Designing a nanobody against Phage Tail Protein X

The target is Phage Tail Protein X from Chitinophagaceae, or possibly one domain of it: MPDNIRQYTTIGGERWDSIATARYGDPFKMGDLIAANPDIPFYDVFPQGVIVNVPIIEKVEVKTSLEQSVPWKQ

The starting binder is a nanobody: QVQLQESGGGLVQAGGSLRLSCAASGYTFGILAMGWYRQAPGKEREFVAAINKYGTTYYADSVKGRFTISRDNAKNTVYLQMNSLKPEDTAVYYCAALVYGRGVRKYWGQGTQVTVSS

Folding the sequences together gives this model.
Amino acid sequence: MPDNIRQYTTIGGERWDSIATARYGDPFKMGDLIAANPDIPFYDVFPQGVIVNVPIIEKVEVKTSLEQSVPWKQ
Amino acid sequence: QVQLQESGGGLVQAGGSLRLSCAASGYTFGILAMGWYRQAPGKEREFVAAINKYGTTYYADSVKGRFTISRDNAKNTVYLQMNSLKPEDTAVYYCAALVYGRGVRKYWGQGTQVTVSS
Repeated sequence: MPDNIRQYTTIGGERWDSIATARYGDPFKMGDLIAANPDIPFYDVFPQGVIVNVPIIEKVEVKTSLEQSVPWKQ
Repeated sequence: QVQLQESGGGLVQAGGSLRLSCAASGYTFGILAMGWYRQAPGKEREFVAAINKYGTTYYADSVKGRFTISRDNAKNTVYLQMNSLKPEDTAVYYCAALVYGRGVRKYWGQGTQVTVSS
């Protein structure tokens, strides 16, 4: 099941790490982005108009940050 | 494969400072980013700070303004300067490296304990 993948169309100037930070709060998760987009070349800087698959990474945790505190505690 | 070695942890009083180091060895050519995570007892490992191969830095909101990540290009070493330390910064700090090759792989150090006493 291709669960919970959202698409993002680049405006130009992004990097894999900046997209990961915006979406996940963690630039190291750019690895998950790259793996979800095997047909996209490894750009140092994205041009405008590239459609990037952005998987939703489910977390099961209790957080003290501003993010969700979904009780399924997750 | 990449090996990561942390150092610089220890016990410090609140308001104090520590500087962590992480030296990378092995296949360092493919390193895209290096940085730090931390894990307190009973909590998940959380992102702290990172620096990519271009020098761009990233920080978790909880440490912005207090922690500074930097890199020594000649030594494949990153540093985490931790100022204004608080008891909630107490954790094992893990160095991490993200390496590009046939795929993207993350490597971890063994961790170094930081304890901030009130």

The site combines the target's helical residues D17, S18, T21, P27, F28, M30, G31 and I34 with its loop residues R15, G25, D26, F42 and D44. At the start, binder Y37, F47, A50, A96, L98 and K106 surround target F28, while the binder's CDR2 loop makes hydrogen bonds to target R15, D17 and D44.

All structures and outcomes here come from computational predictions of the interface, not from measurements. Residues are numbered sequentially along each chain, without an antibody numbering scheme. Every swap is in the binder, and each variant is built on and compared with the running best, initially the starting design.

Problem: What happens with N52R in CDR2 and A97E in CDR3?

Solution: Computed binding falls sharply, and neither swap is kept. Binder N52 makes a hydrogen bond to target D17, while binder A97 only grazes target F28. Arginine could pair with aspartate in principle, but may be too long here. The variant has no reliable pose, and either swap could be responsible.

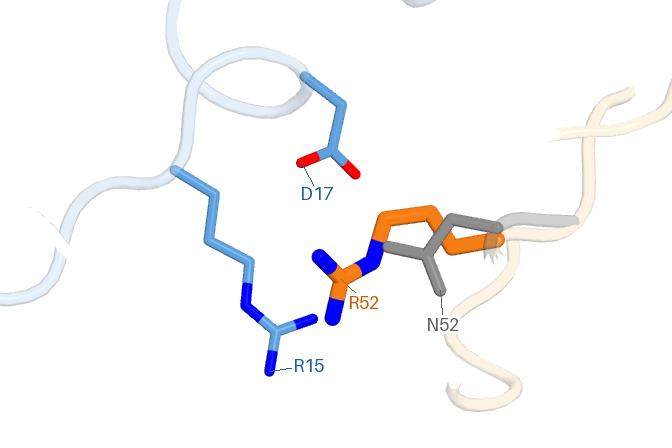
N52R is laid onto the earlier pose near target R15 and D17, with the old side chain gray, the new one orange and target residues blue. The close-ups each come from a single predicted structure, whose polar contacts are dashed; the text counts only contacts that most of the models share.

Problem: How does Y58R in CDR2 fare?

Solution: It is strongly disfavored by the calculation and is dropped. Binder Y58 hydrogen-bonds to target D17 and rests against target D17, T21 and P27. With arginine, the binder cannot be placed confidently. A positive charge is apparently no substitute for a ring that supplies both a flat surface and a hydroxyl.

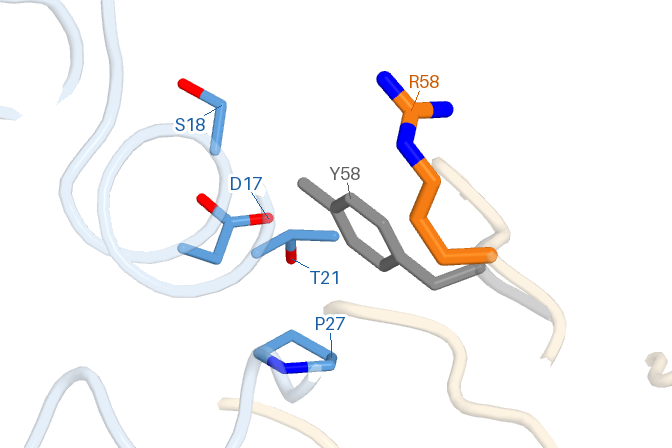
Y58R is laid onto the earlier pose beside target D17, S18, T21 and P27.

Problem: What comes of pairing A50R in CDR2 with Y100W in CDR3?

Solution: The pair brings a large predicted loss and is set aside. Binder A50 lies against target F28, and binder Y100 against target F42. Arginine may overfill the space that alanine's methyl group occupies, but no dependable pose emerges and the tryptophan's part is unknown.

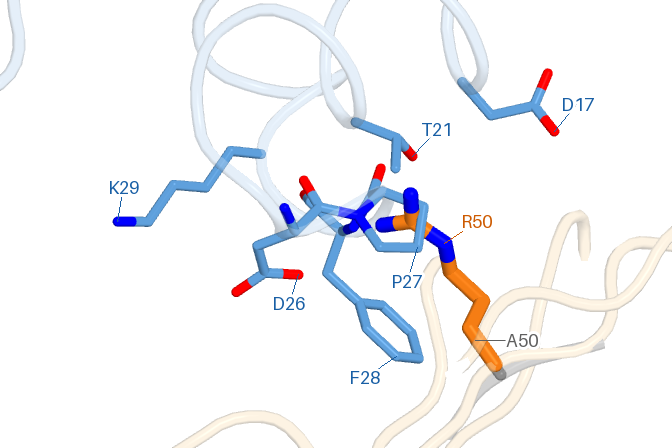
A50R is overlaid on the earlier pose near target D26, P27 and F28.

Problem: What do A50F in CDR2 and A96M in CDR3 do together?

Solution: Predicted binding is much weaker, so both alanines stay. Each contacts target F28, and the variant's placement is uncertain. Larger hydrophobic side chains suit an aromatic ring chemically, but one or both may take up the room that the ring needs.

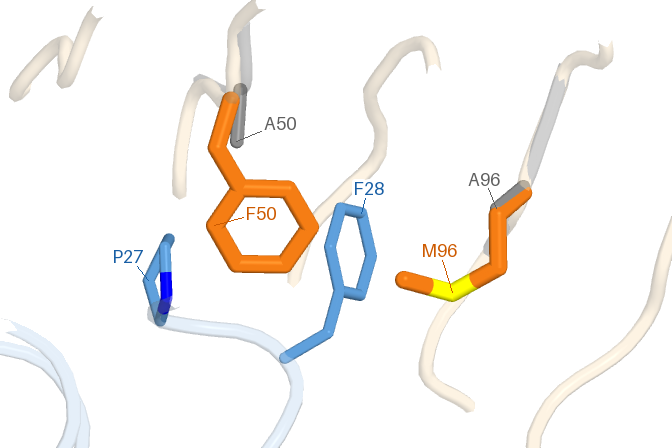
A50F and A96M are overlaid on the earlier pose with target P27 and F28.

Problem: What is the effect of L32N and G35S, both in CDR1?

Solution: Computed binding drops steeply, and the pair is discarded. Binder L32 sits against target M30 and F42, while binder G35 just brushes target F28. No trustworthy pose results. Asparagine may be too short and polar to replace leucine, or serine may crowd the glycine position.

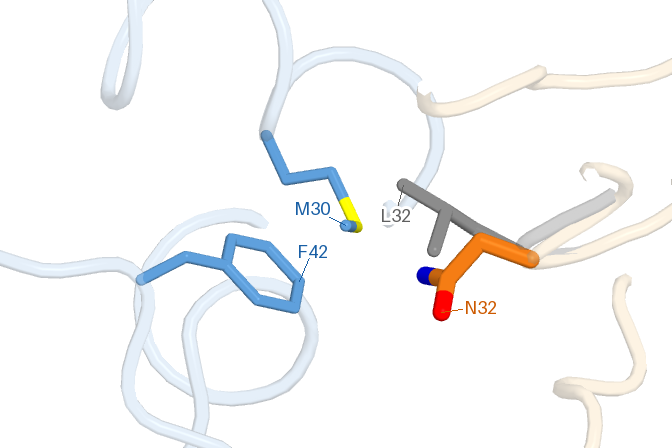
L32N is laid onto the earlier pose near target M30 and F42.

Problem: How does V104Y in CDR3 compare with the running best?

Solution: It is predicted to bind more weakly, so valine stays. Binder V104 fits against target G31 and I34 on a helix. A compact hydrophobic side chain may suit that surface better than a long aromatic one, though the variant's pose is too uncertain to confirm this.

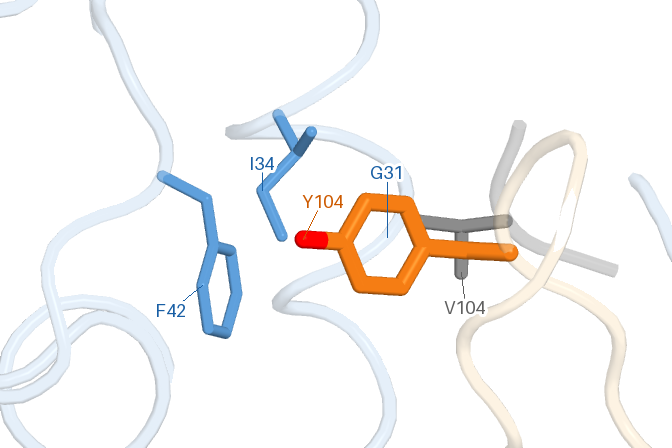
V104Y is shown with target G31, I34 and F42.

Problem: What follows from Y100R and K106Q, both in CDR3?

Solution: Computed binding goes up, and the variant with both swaps becomes the running best. Binder R100 lies against target F42 as the tyrosine does, and binder Q106 keeps the lysine's contact with target F28. Arginine and glutamine both have flat end groups that can rest on aromatic rings. Still, the unchanged partners do not explain the gain, and neither swap can be credited alone.

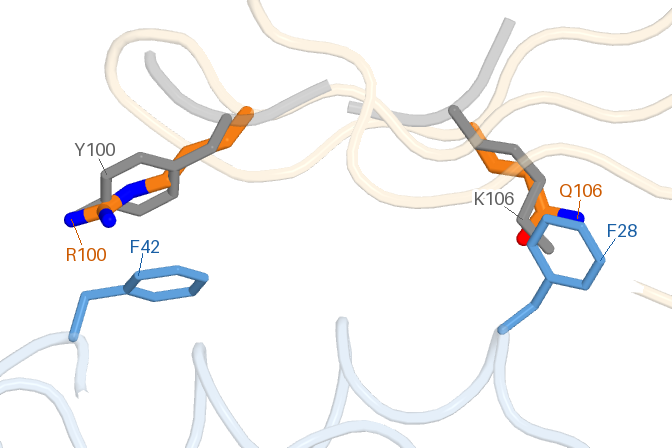
Y100R and K106Q are shown with target F28 and F42.

Problem: What about M34R in CDR1 with R105Y in CDR3?

Solution: This is a large predicted loss, and neither swap is carried forward. Binder position 34 only skims target F28 before and after, and binder position 105 has no lasting target contact in either form. The contacts leave the result unexplained. Position 34 usually points into a nanobody's core, where a charge could be disruptive.

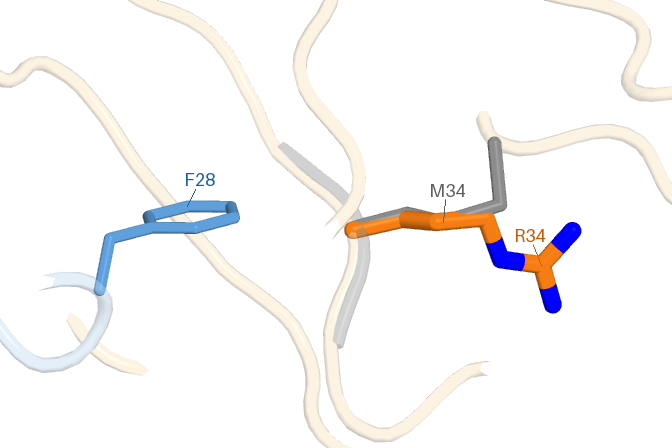
M34R is shown near target F28, with the old binder laid onto the new pose.

Problem: How do G35F in CDR1 and V104R in CDR3 fare together?

Solution: The calculation strongly disfavors them, and the running best stands. Binder G35 is at the edge of target F28, and binder V104 meets target G31 and I34. Both swaps add considerable bulk, so crowding at either is plausible, but there is no reliable pose to inspect.

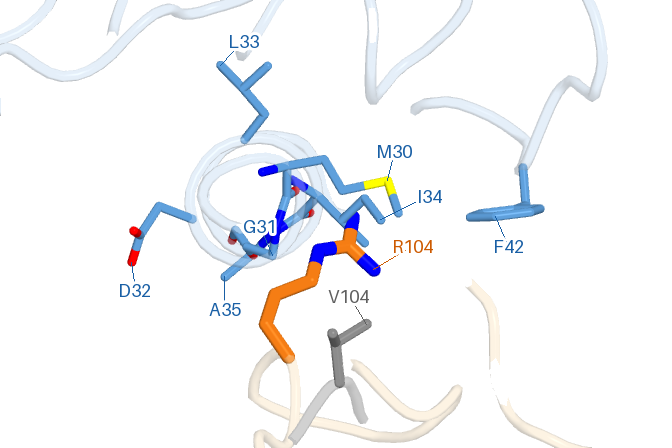
V104R is overlaid on the earlier pose near target M30, G31, I34 and F42.

Problem: What does A33D in CDR1 do?

Solution: Predicted binding is far weaker, and the swap is dropped. Binder A33 lightly touches target F28 and M30, whereas the variant cannot be placed with confidence. Aspartate probably pays a price for shedding water beside two nonpolar side chains that cannot balance its charge.

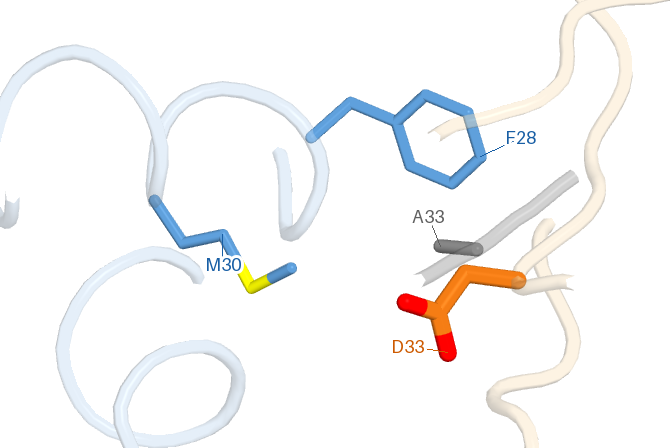
A33D is shown with target F28 and M30.

Problem: What changes with L98M in CDR3?

Solution: Computed binding is about the same, and leucine is retained. Methionine, similarly sized and also hydrophobic, keeps the contacts with target F28 and M30. Elsewhere, binder L32 loses its contact with target M30 and binder V104 its contact with target G31, with no evident net cost.

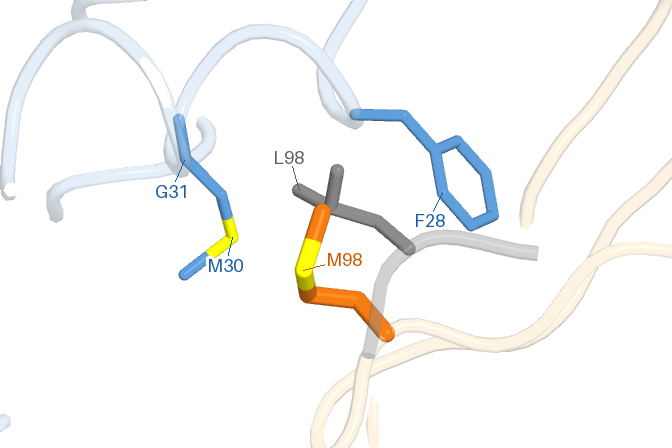
L98M is shown with target F28, M30 and G31.

Problem: How does L32Q in CDR1 fare?

Solution: Predicted binding is weaker, so leucine stays. Binder L32 rests on target M30 and F42, while glutamine only grazes the methionine and loses the phenylalanine. This suggests that the patch prefers a nonpolar partner, which also fits the earlier variant containing L32N.

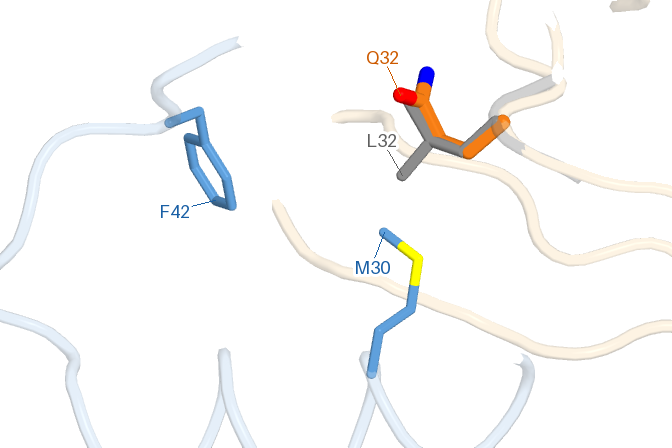
L32Q is shown with target M30 and F42.

Problem: What is the effect of M34E in CDR1?

Solution: Computed binding goes down sharply, and methionine is kept. Both side chains make only marginal contact with target F28. Binder K53 gains a salt bridge to target D44, but binder Y54 loses its hydrogen bond to that residue and binder L32 comes off target M30. Together with the M34R variant, this suggests that a charge here may disturb the support for the binding loops.

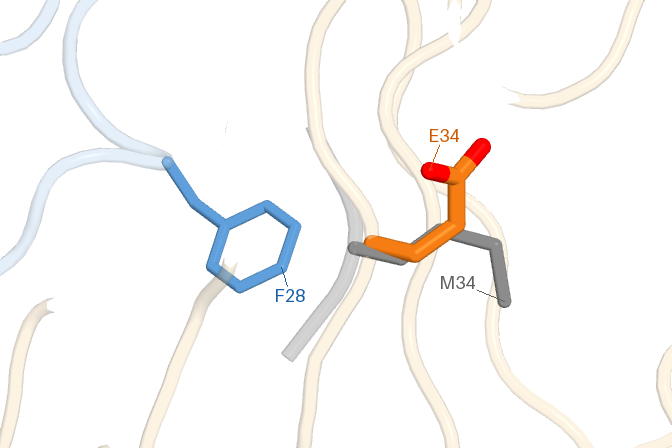
M34E is shown with target F28.

Problem: What happens with Y58E in CDR2?

Solution: The variant is predicted to bind much more weakly and is discarded. It gives up the tyrosine's hydrogen bond to target D17 and its ring against target T21 and P27, and has no dependable pose. Glutamate may repel target D17, but since arginine also fares badly, losing the tyrosine is the likelier shared cause.

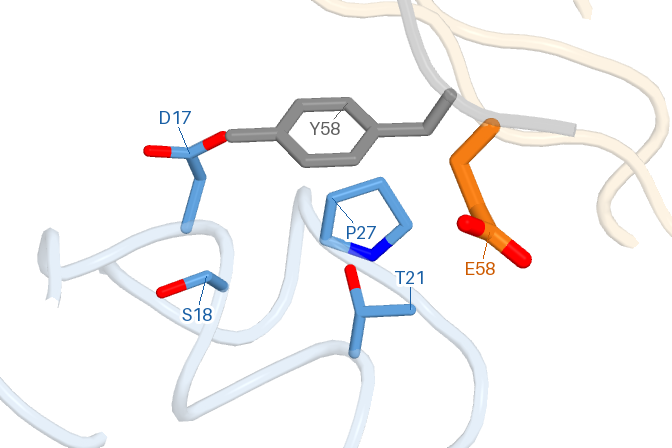
Y58E is shown with target D17, S18, T21 and P27.

Problem: What do G35R in CDR1 and Y54W in CDR2 do together?

Solution: They bring a large predicted loss and are not kept. Binder Y54 lies against target R15 and D44 and hydrogen-bonds to the latter. Tryptophan lacks its hydroxyl, while arginine puts a long charged chain where binder G35 skirts target F28. The pose is unresolved, and either change could matter.

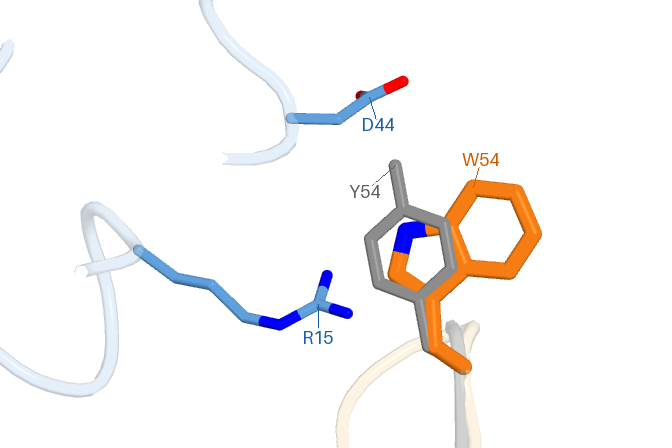
Y54W is laid onto the earlier pose beside target R15 and D44.

Problem: What if G35R is paired with Y54S?

Solution: Computed binding again falls far below that of the running best, which stands. Serine has a hydroxyl but lacks the tyrosine's reach toward target R15 and D44, and no reliable pose is found. Every variant that replaces binder G35 does poorly, hinting at tight space near target F28, but each also carries a second swap.

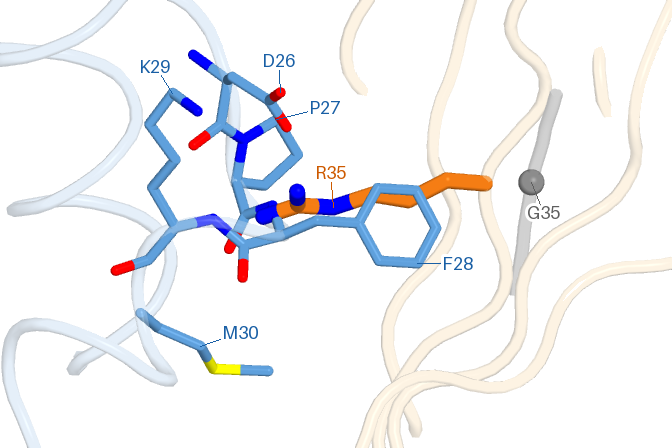
G35R is overlaid on the earlier pose near target D26, P27, F28 and M30.

Problem: How does L98Y in CDR3 compare?

Solution: It is heavily disfavored by the calculation and is dropped. Binder L98 nestles against target F28 and M30, and the tyrosine variant has no settled placement. Since flexible methionine is tolerated, the rigid ring or its polar tip probably fits this space poorly.

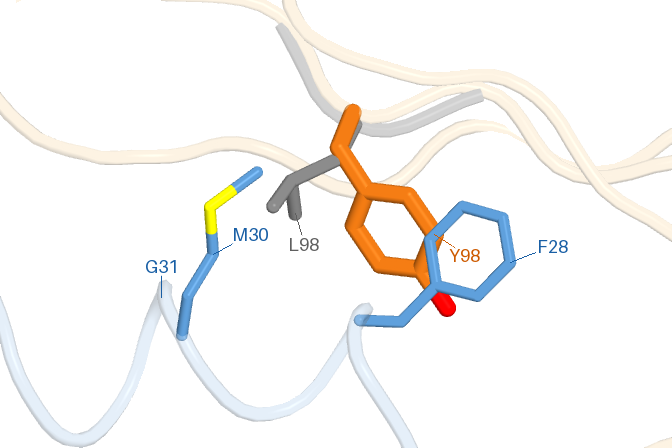
L98Y is laid onto the earlier pose with target F28, M30 and G31.

Problem: What comes of Y58E in CDR2 with L98V in CDR3?

Solution: Predicted binding is much weaker, and neither swap is kept. The variant loses the tyrosine that meets target D17, T21 and P27, shortens the side chain facing target F28 and M30, and cannot be positioned reliably. Y58E alone gives a large predicted loss, so this says little about valine.

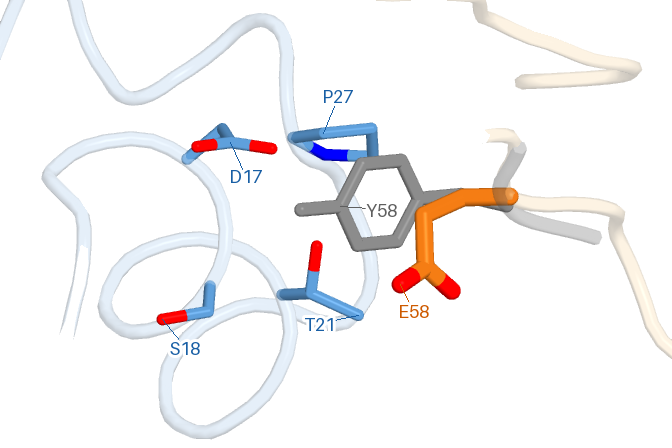
Y58E is shown beside target D17, S18, T21 and P27.

Problem: What does A33L in CDR1 do?

Solution: The variant is predicted to bind more tightly and becomes the running best. Where alanine only brushes target F28 and M30, leucine settles against target P27 and F28. Binder Y58 also gains contact with target S18, while binder L32 loses target M30 and binder V104 loses target G31. Given the result with aspartate, this position appears to reward added nonpolar surface.

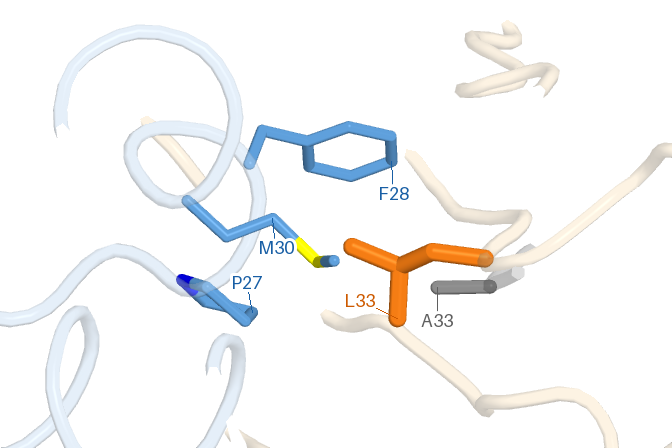
A33L is shown with target P27, F28 and M30.

The overall best design carries A33L, Y100R and K106Q: QVQLQESGGGLVQAGGSLRLSCAASGYTFGILLMGWYRQAPGKEREFVAAINKYGTTYYADSVKGRFTISRDNAKNTVYLQMNSLKPEDTAVYYCAALVRGRGVRQYWGQGTQVTVSS

Its predicted binding is much stronger than that of the starting design, and its interface is modelled with moderate confidence.

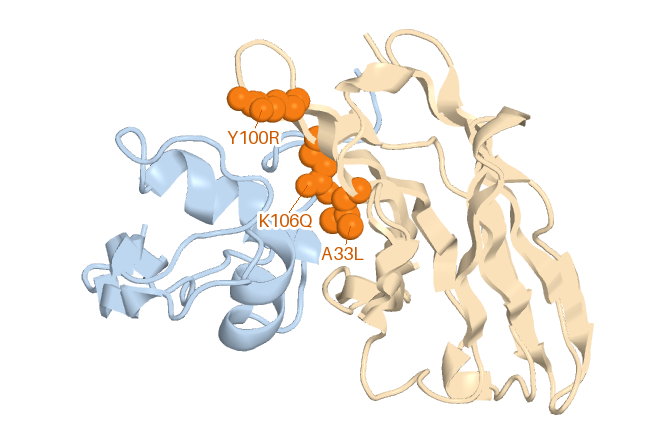
The whole final complex shows the target in pale blue and the binder in pale orange, with the side chains changed by A33L, Y100R and K106Q as orange spheres.

The predictions favor a binder that encloses target F28 in a mostly nonpolar pocket. Binder L33, Y37, F47, A50, A96, L98 and Q106 line it, and Y37 adds a hydrogen bond to target D26. Leucine is favored at binder position 33, and leucine or methionine at 98. Keeping binder positions 35, 50 and 96 small looks prudent, although that evidence comes only from paired swaps.

On the polar side, the predictions favor tyrosine at binder position 58, which in the final model hydrogen-bonds to target D17 and the backbone of target S18. Binder N52, Y54 and T56 hydrogen-bond to target D17, D44 and R15 respectively, though none is tested alone. Elsewhere, the favored design has binder L32 against target F42, compact binder V104 against target I34, and binder R100 and Q106 taken as a pair.

The calculation argues against an acidic residue at binder position 33, a charge at 34 or 58, a polar amide at 32, and tyrosine at 98 or 104. It favors close nonpolar contact around target P27 and F28, with the CDR2 hydrogen bonds left intact.